Reading the interface of a nanobody and an iron-sulfur domain protein

The target, a 2Fe-2S iron-sulfur cluster binding domain-containing protein from Burkholderiales: MPGSSPTPLVSDQTSGSDSGHRVFTARVERADLSFEAPASVPLLQAAELAGLALRNSCRNGTCRTCLCQLVSGEVVYRVEWPGLSAEEKQQGYILPCVAHPSSDLVIRLPA

The starting binder, a 112-residue nanobody: EVQLVESGGGLVQAGGSLRLSCVASGITLDIRQNAWYRQPPGNERDWVATIGLRGTLYADSVKGRFTVSRDNAKNTLYLQMNSLEPEDTATYYCWDHRHKIWGQGTLVTVSS

Predicted structure:
Amino acid sequence: MPGSSPTPLVSDQTSGSDSGHRVFTARVERADLSFEAPASVPLLQAAELAGLALRNSCRNGTCRTCLCQLVSGEVVYRVEWPGLSAEEKQQGYILPCVAHPSSDLVIRLPA
Amino acid sequence: EVQLVESGGGLVQAGGSLRLSCVASGITLDIRQNAWYRQPPGNERDWVATIGLRGTLYADSVKGRFTVSRDNAKNTLYLQMNSLEPEDTATYYCWDHRHKIWGQGTLVTVSS
């Protein structure tokens, strides 16, 4: 099957522009599990569709129940006030219920 | 031999409908994630819809017009496309996430 396996998403954005139809791959650290994570969809919804049970409650970024950590990759928020400090964001903490992927991700689930 | 084969593409007038099929052979479709993508002429491949264990997701541009479904007995993924517009013109591909394979694509052309 030569030439029949292009990657699901081959383009890259070099500016801060919206990549709304892009699809990234999210992988769970230390697990043999990955799933497709469309940029236009909150990460929590993509994970749940694939059968990954992430902790959640409010789904609007305020209660922090869904908190987990990026090992690698980037997310963006479309809500103005995600419940994360600037320092937490720099340490890789994310709220999957309102975070949208902007690159391929590796995530660490809470213990 | 493992493959995904799309069918159902063709020429249709704007406002019309088509139903695409993707038949898997050599594997059983992954119940966790199967998806449709499309590549408009001269453009990048765009995500269209995903069906998984716990529902479906759609790109904003097709939401309300397209429906993805799966028939496990026939090992077949479907895409029902309604209210088609010229901007929907593309080669449509199915994708199986578990096996990391694409189909060969089926061309849909929507004329005004």

The site has two parts. A target strand carries Leu33, Ser34, Phe35 and Glu36, and beside it Pro38, Val41 and the helix residues Leu49 and Ala50 form a largely nonpolar patch. The binder's CDR1 and CDR3 loops mainly face the strand, while CDR2 faces the patch. Numbering is sequential along each chain rather than by an antibody scheme. All structures here are computed, so every effect on binding is a prediction, not a measurement.

1. The first candidate changes binder Leu57 to Met, in CDR2, and is predicted to bind more tightly than the start. Leucine rests on target Val41 and Leu49; the longer, flexible methionine also reaches Pro38 and Ala46. Fuller coverage of this nonpolar patch probably explains the gain, and the candidate becomes the current lead.

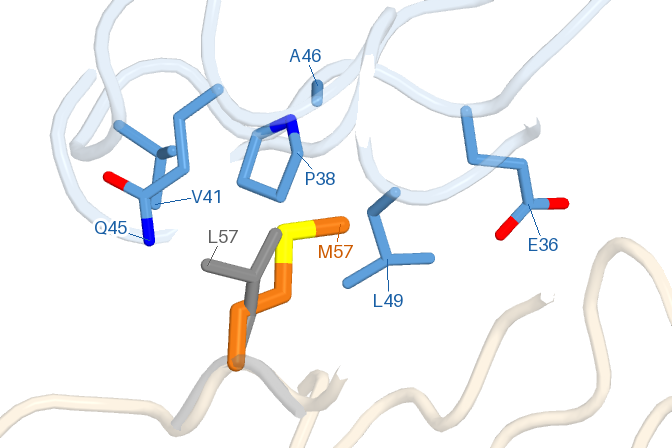
Leu57 to Met near target Pro38, Val41, Ala46 and Leu49, with the old side chain gray, the new one orange and target residues blue. These views use one predicted model apiece and draw its polar contacts as dashes; some don't hold up in repeat predictions, and the text doesn't count them.

2. With binder Gly52 to Tyr in CDR2 and Arg98 to Lys in CDR3, the predicted effect is positive. Glycine only grazes target Leu49, whereas tyrosine lies against Glu36, Leu49 and Ala50 and hydrogen bonds to the Glu36 backbone. The binder also shifts on the target. Neither residue at 98 makes lasting contact, so tyrosine is the likelier cause, though it is not tested alone. Both replacements carry forward.

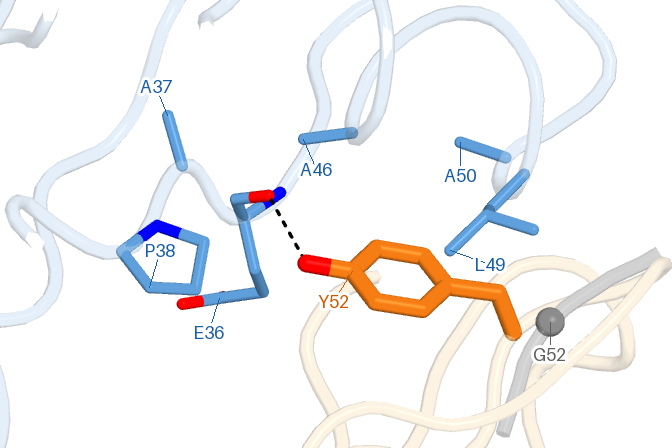
Gly52 to Tyr near target Glu36, Leu49 and Ala50.

3. Changing binder Tyr52 to Thr and Met57 to Leu gives a candidate predicted to bind far more weakly, with no reliable placement on the target. Leucine at 57 is compatible with the starting complex, so suspicion falls on threonine, which is probably too short to span target Glu36 and the helix. The current lead stays.

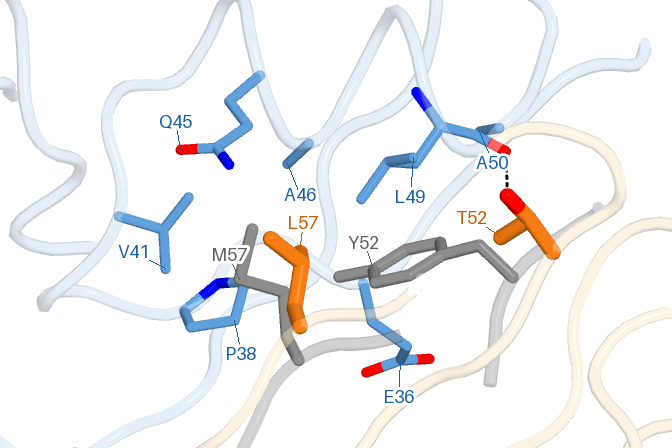
Tyr52 to Thr and Met57 to Leu near target Glu36, Val41, Leu49 and Ala50.

4. For binder Arg32 to Asp in CDR1 with Leu53 to Gly in CDR2, the predicted effect is strongly negative, and the modeled position is uncertain. In the current lead, Arg32 touches target Leu33 and hydrogen bonds to the Ala50 backbone, while Leu53 bonds backbone to backbone with Leu49. Glycine could still make that bond but may loosen the loop. The pair does not separate the two effects.

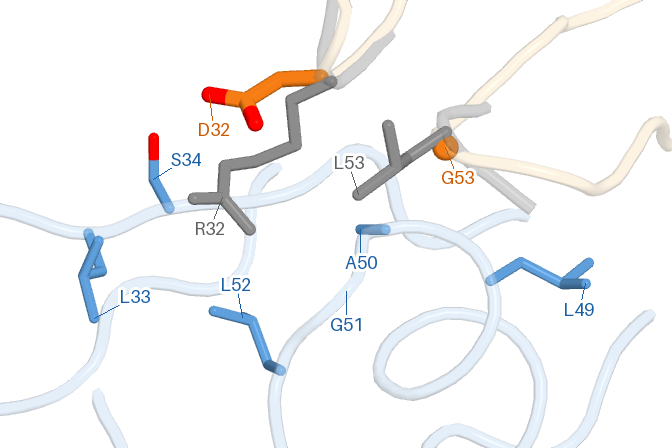
Arg32 to Asp and Leu53 to Gly, overlaid on the lead near target Leu33, Leu49 and Ala50.

5. Binder Thr56 to Met with Met57 to Ile, both in CDR2, is predicted to bind more tightly. Position 56 only brushes target Leu49, before and after. At 57, isoleucine keeps Val41 and Leu49 and trades polar Gln45 for Pro38. A branched hydrocarbon may fit this patch better, but either replacement could contribute. This candidate is now the current lead.

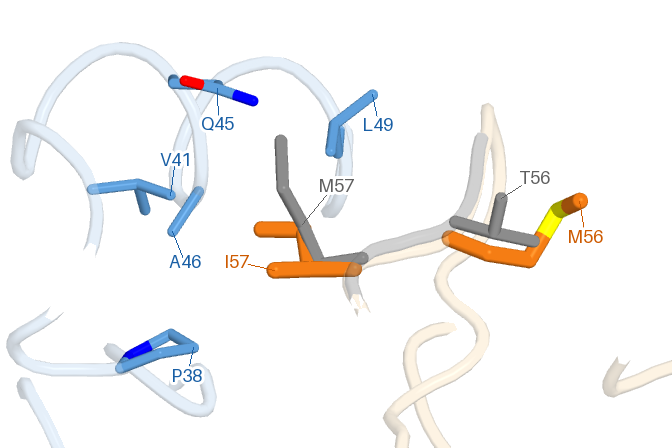
Thr56 to Met and Met57 to Ile near target Pro38, Val41, Gln45 and Leu49.

6. Binder Ile57 to Glu has a large negative predicted effect. No dependable complex emerges to replace the isoleucine contacts with target Pro38, Val41 and Leu49. A carboxylate there would give up water without finding a charged partner, a likely reason for the loss.

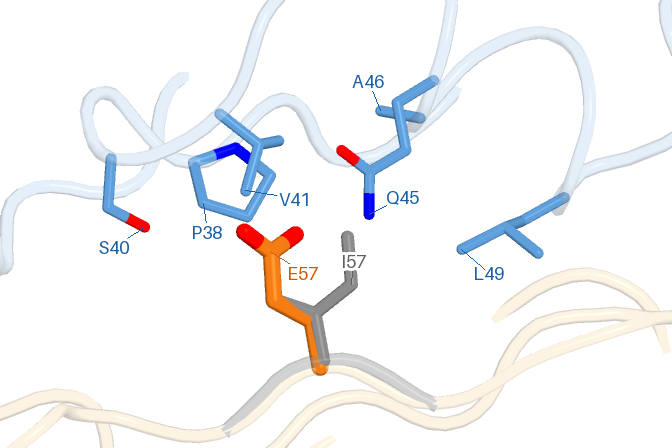
Ile57 to Glu, overlaid on the lead near target Pro38, Val41 and Leu49.

7. The candidate combining binder Tyr52 to Gly with His97 to Leu, in CDR3, is predicted to bind much more weakly. The binder shifts, and position 52 again only grazes target Leu49. Leu97 still touches Phe35 and Glu36 but cannot make histidine's side-chain hydrogen bonds to Ser34 and Glu36. Both losses plausibly matter.

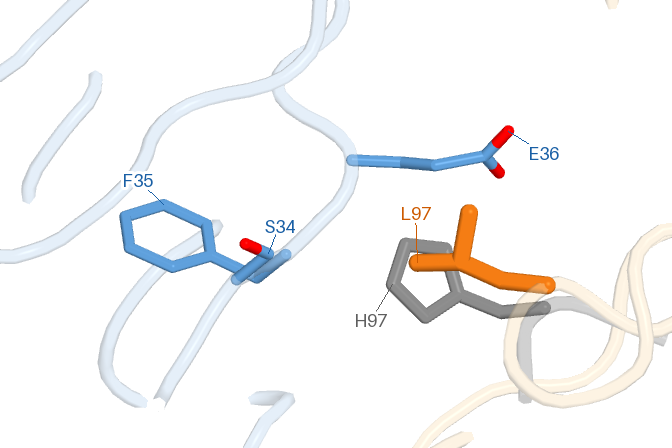
His97 to Leu near target Ser34, Phe35 and Glu36, with the old binder overlaid on the new complex.

8. Binder Tyr52 to Arg, made alone, is predicted to weaken binding greatly, and no convincing arrangement is found. A positive charge might seem suited to target Glu36, but tyrosine bonds to that residue's backbone and also covers Leu49 and Ala50. A flexible, charged chain is presumably a poor substitute for the ring.

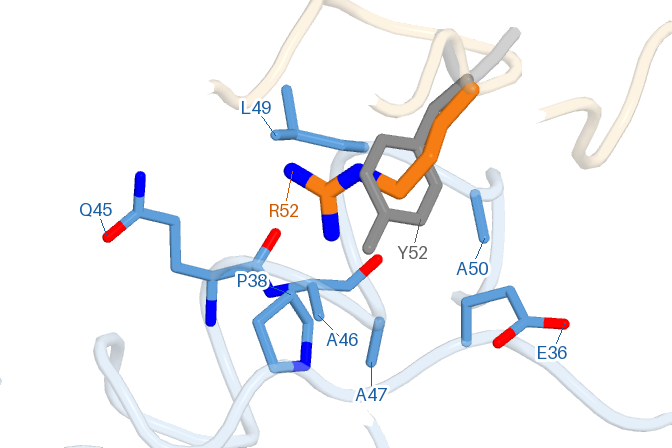
Tyr52 to Arg, overlaid on the lead near target Glu36, Leu49 and Ala50.

9. The predicted effect of binder Arg32 to Ser with Tyr52 to Ser is strongly negative, leaving the binder's position unresolved. Both original residues touch target Ala50, and serine probably lacks the reach of either. It keeps a hydroxyl at 52, but without the ring that carries it toward Glu36.

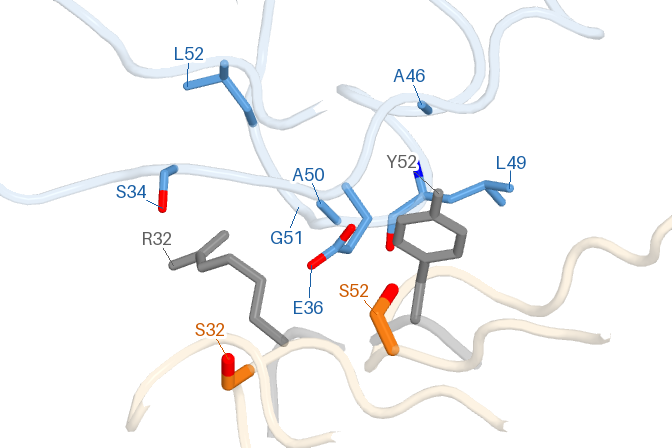
Arg32 to Ser and Tyr52 to Ser, overlaid on the lead near target Glu36, Leu49 and Ala50.

10. Two CDR1 replacements, Arg32 to Tyr and Gln33 to Trp, give a candidate predicted to bind far more weakly. Tyr32 scarcely meets target Ala50. Trp33 still contacts Phe35 and Glu36 but loses glutamine's hydrogen bonds to the Ser34 and Glu36 backbone. The binder moves, and its His97 loses a bond to Glu36, suggesting that the added bulk disturbs the polar contacts along the strand.

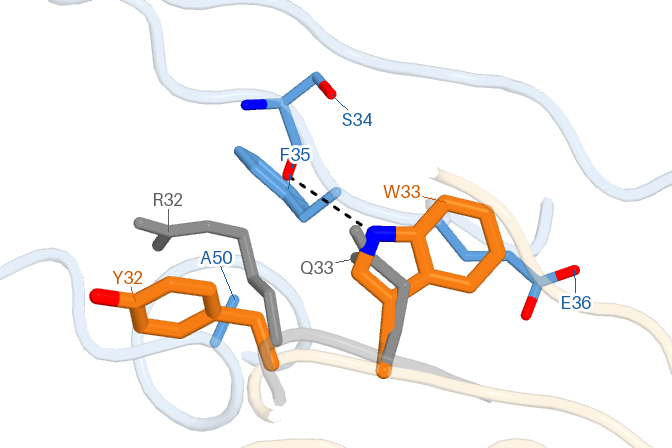
Arg32 to Tyr and Gln33 to Trp near target Ser34, Phe35, Glu36 and Ala50, with the old binder overlaid on the new complex.

11. For binder Tyr52 to Lys, the predicted effect is large and negative. As with arginine, the model finds no trustworthy placement. Lysine offers no flat face for target Leu49 and Ala50, and nearby Glu36 apparently does not compensate.

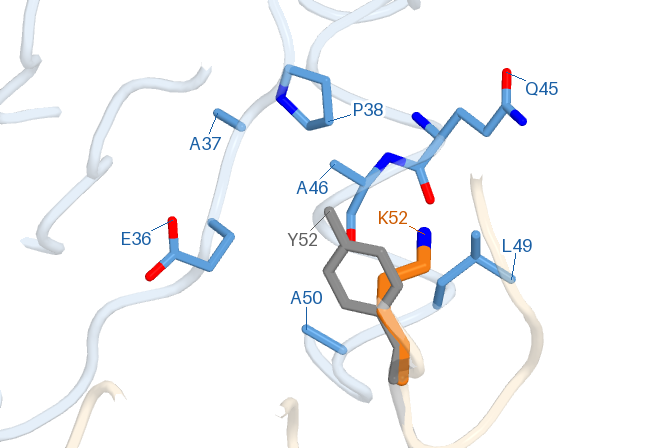
Tyr52 to Lys, overlaid on the lead near target Glu36, Leu49 and Ala50.

12. With binder Tyr52 to His and Gly55 to Ser, both in CDR2, much weaker binding is predicted, and the complex is poorly defined. Histidine's smaller, more polar ring may not bridge target Glu36 and Leu49. Gly55 hardly touches Leu49, but glycine permits loop shapes that serine resists, so either replacement could be responsible.

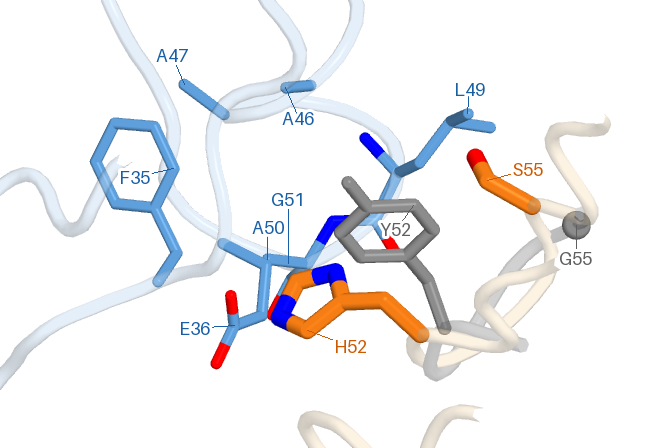
Tyr52 to His and Gly55 to Ser, overlaid on the lead near target Glu36, Leu49 and Ala50.

13. Binder Gly55 to Ser with Trp95 to Tyr, in CDR3, has a strongly negative predicted effect, again without a reliable placement. Trp95 hydrogen bonds to target Glu36, and tyrosine would hold its donor elsewhere. Ser55 is shared with the previous candidate, which raises suspicion without isolating it.

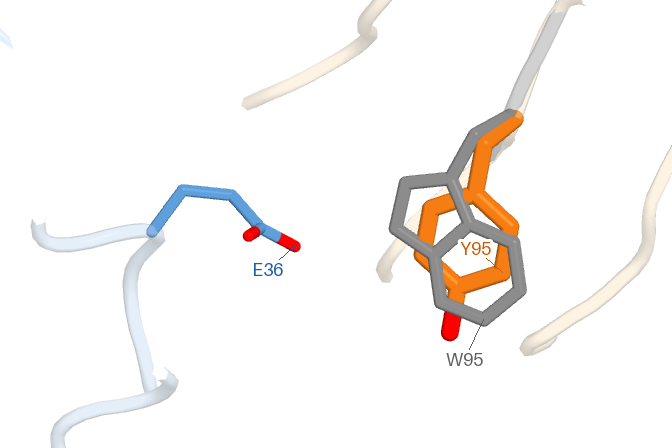
Trp95 to Tyr, overlaid on the lead near target Glu36.

14. Binder Gln33 to Asn with Ile57 to Leu is predicted to bind about as tightly as the current lead, which stays. Asparagine keeps the amide group and both hydrogen bonds to the target strand. Leucine keeps Pro38, Val41 and Leu49 and adds Gln45 and Ala46. Preserving the chemistry appears to be enough, and the extra contacts bring no net gain.

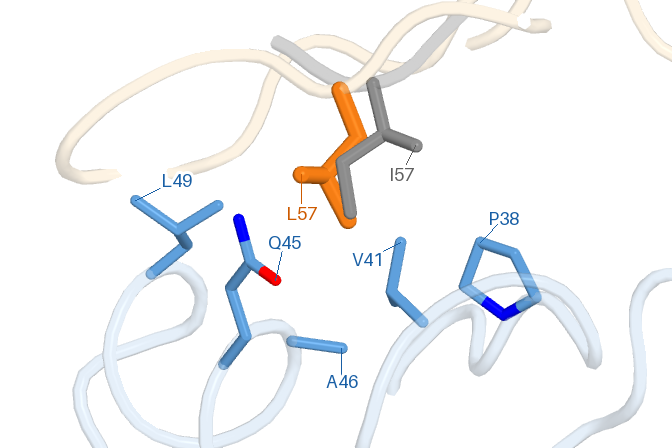
Ile57 to Leu near target Pro38, Val41, Gln45, Ala46 and Leu49.

15. The candidate with binder Tyr52 to Phe is predicted to bind more weakly. The ring still lies against target Glu36, Leu49 and Ala50, but the hydrogen bond to the Glu36 backbone disappears with the hydroxyl. The loss is smaller than with arginine or lysine, suggesting that ring and hydroxyl each contribute.

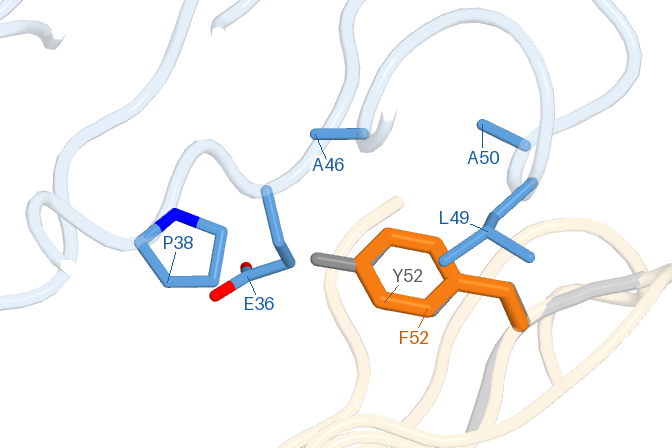
Tyr52 to Phe near target Glu36, Leu49 and Ala50, with the old binder overlaid on the new complex.

16. Binder Arg32 to Glu leaves predicted binding essentially unchanged, and the current lead is kept. Glutamate makes no lasting target contact, so arginine's contacts with Leu33 and Ala50 appear dispensable. This points toward the accompanying replacements in candidates 4, 9 and 10, although those place different residues at 32.

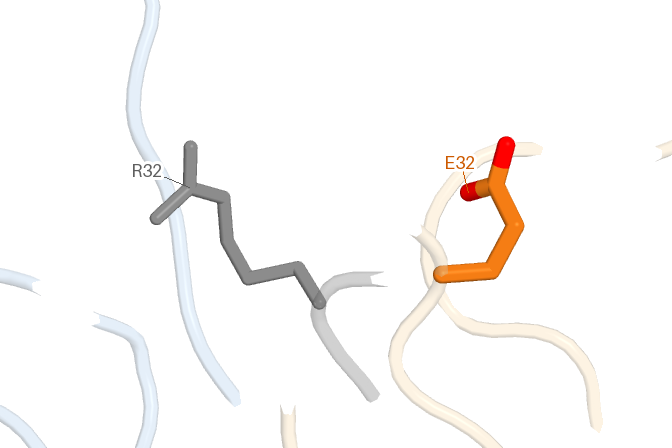
Arg32 to Glu, with the old binder overlaid on the new complex and no target residue near enough to draw.

17. Binder Ile57 to Trp is predicted to bind far more weakly, with no well-defined complex. Tryptophan is hydrophobic, but its rigid double ring is probably too large for the space against target Pro38, Val41 and Leu49.

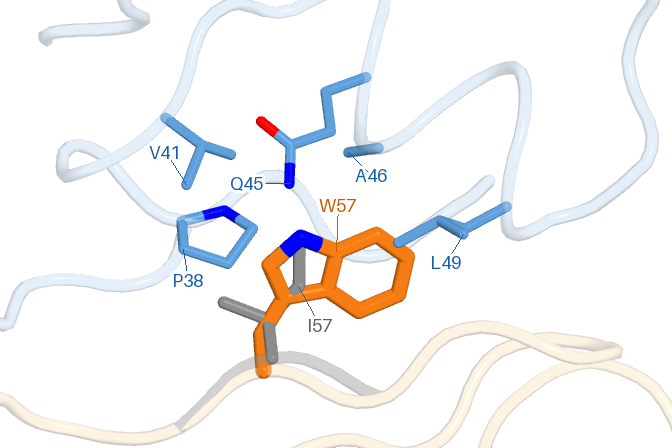
Ile57 to Trp, overlaid on the lead near target Pro38, Val41 and Leu49.

18. The predicted effect of binder His97 to Tyr is negative. Tyrosine keeps contact with target Ser34, Phe35 and Glu36 and still hydrogen bonds to Ser34, but loses the Thr25 contact and the bond to Glu36. Histidine's compact ring, with two nitrogens, seems better suited to serving both polar partners.

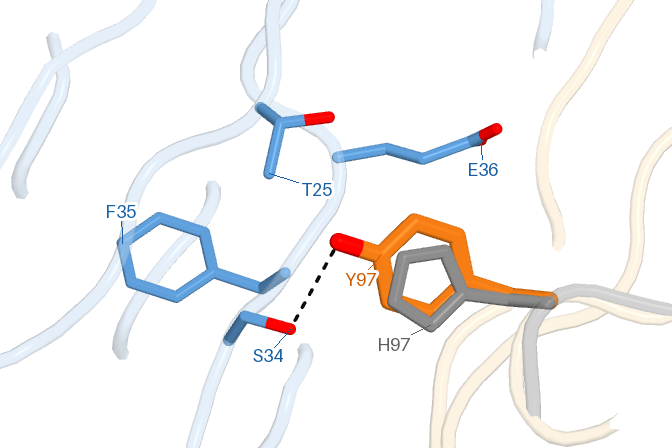
His97 to Tyr near target Thr25, Ser34, Phe35 and Glu36, with the old binder overlaid on the new complex.

The best design overall is candidate 5, which differs from the start by Gly52 to Tyr, Thr56 to Met, Leu57 to Ile and Arg98 to Lys. It is predicted to bind far more tightly than the start, with moderate confidence in the modeled interface.

Its sequence: EVQLVESGGGLVQAGGSLRLSCVASGITLDIRQNAWYRQPPGNERDWVATIYLRGMIYADSVKGRFTVSRDNAKNTLYLQMNSLEPEDTATYYCWDHKHKIWGQGTLVTVSS

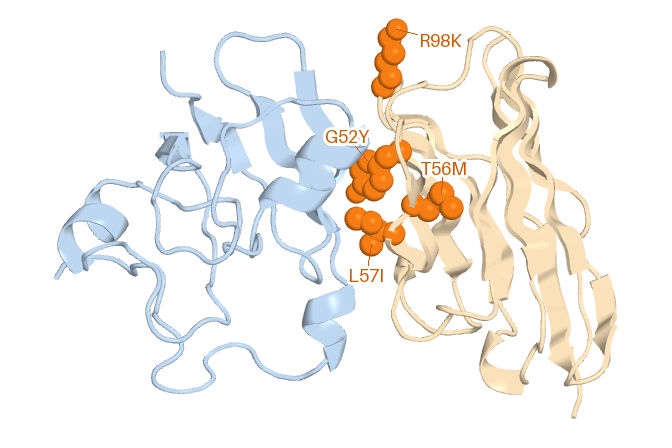
The final complex, with the target pale blue, the binder pale orange and the side chains that differ from the start as orange spheres.

The predictions favor a binder that hydrogen bonds along the target's Ser34 to Glu36 strand while covering the neighboring nonpolar patch. Tyrosine at binder position 52 links the two, with its ring on target Leu49 and Ala50 and its hydroxyl toward the Glu36 backbone. Position 57 suits a medium-sized nonpolar side chain, such as isoleucine, leucine or methionine, against target Pro38, Val41 and Leu49. Along the strand, the models favor histidine at binder position 97 and an amide at 33, while position 32 tolerates a charge reversal.

The replacements to avoid, on these predictions, are positive charges and probably small residues at 52, and a negative charge or a bulky ring at 57. Binder Leu53, Gly55 and Trp95 are best retained as a precaution, since they are changed only in pairs, each predicted to bind far more weakly.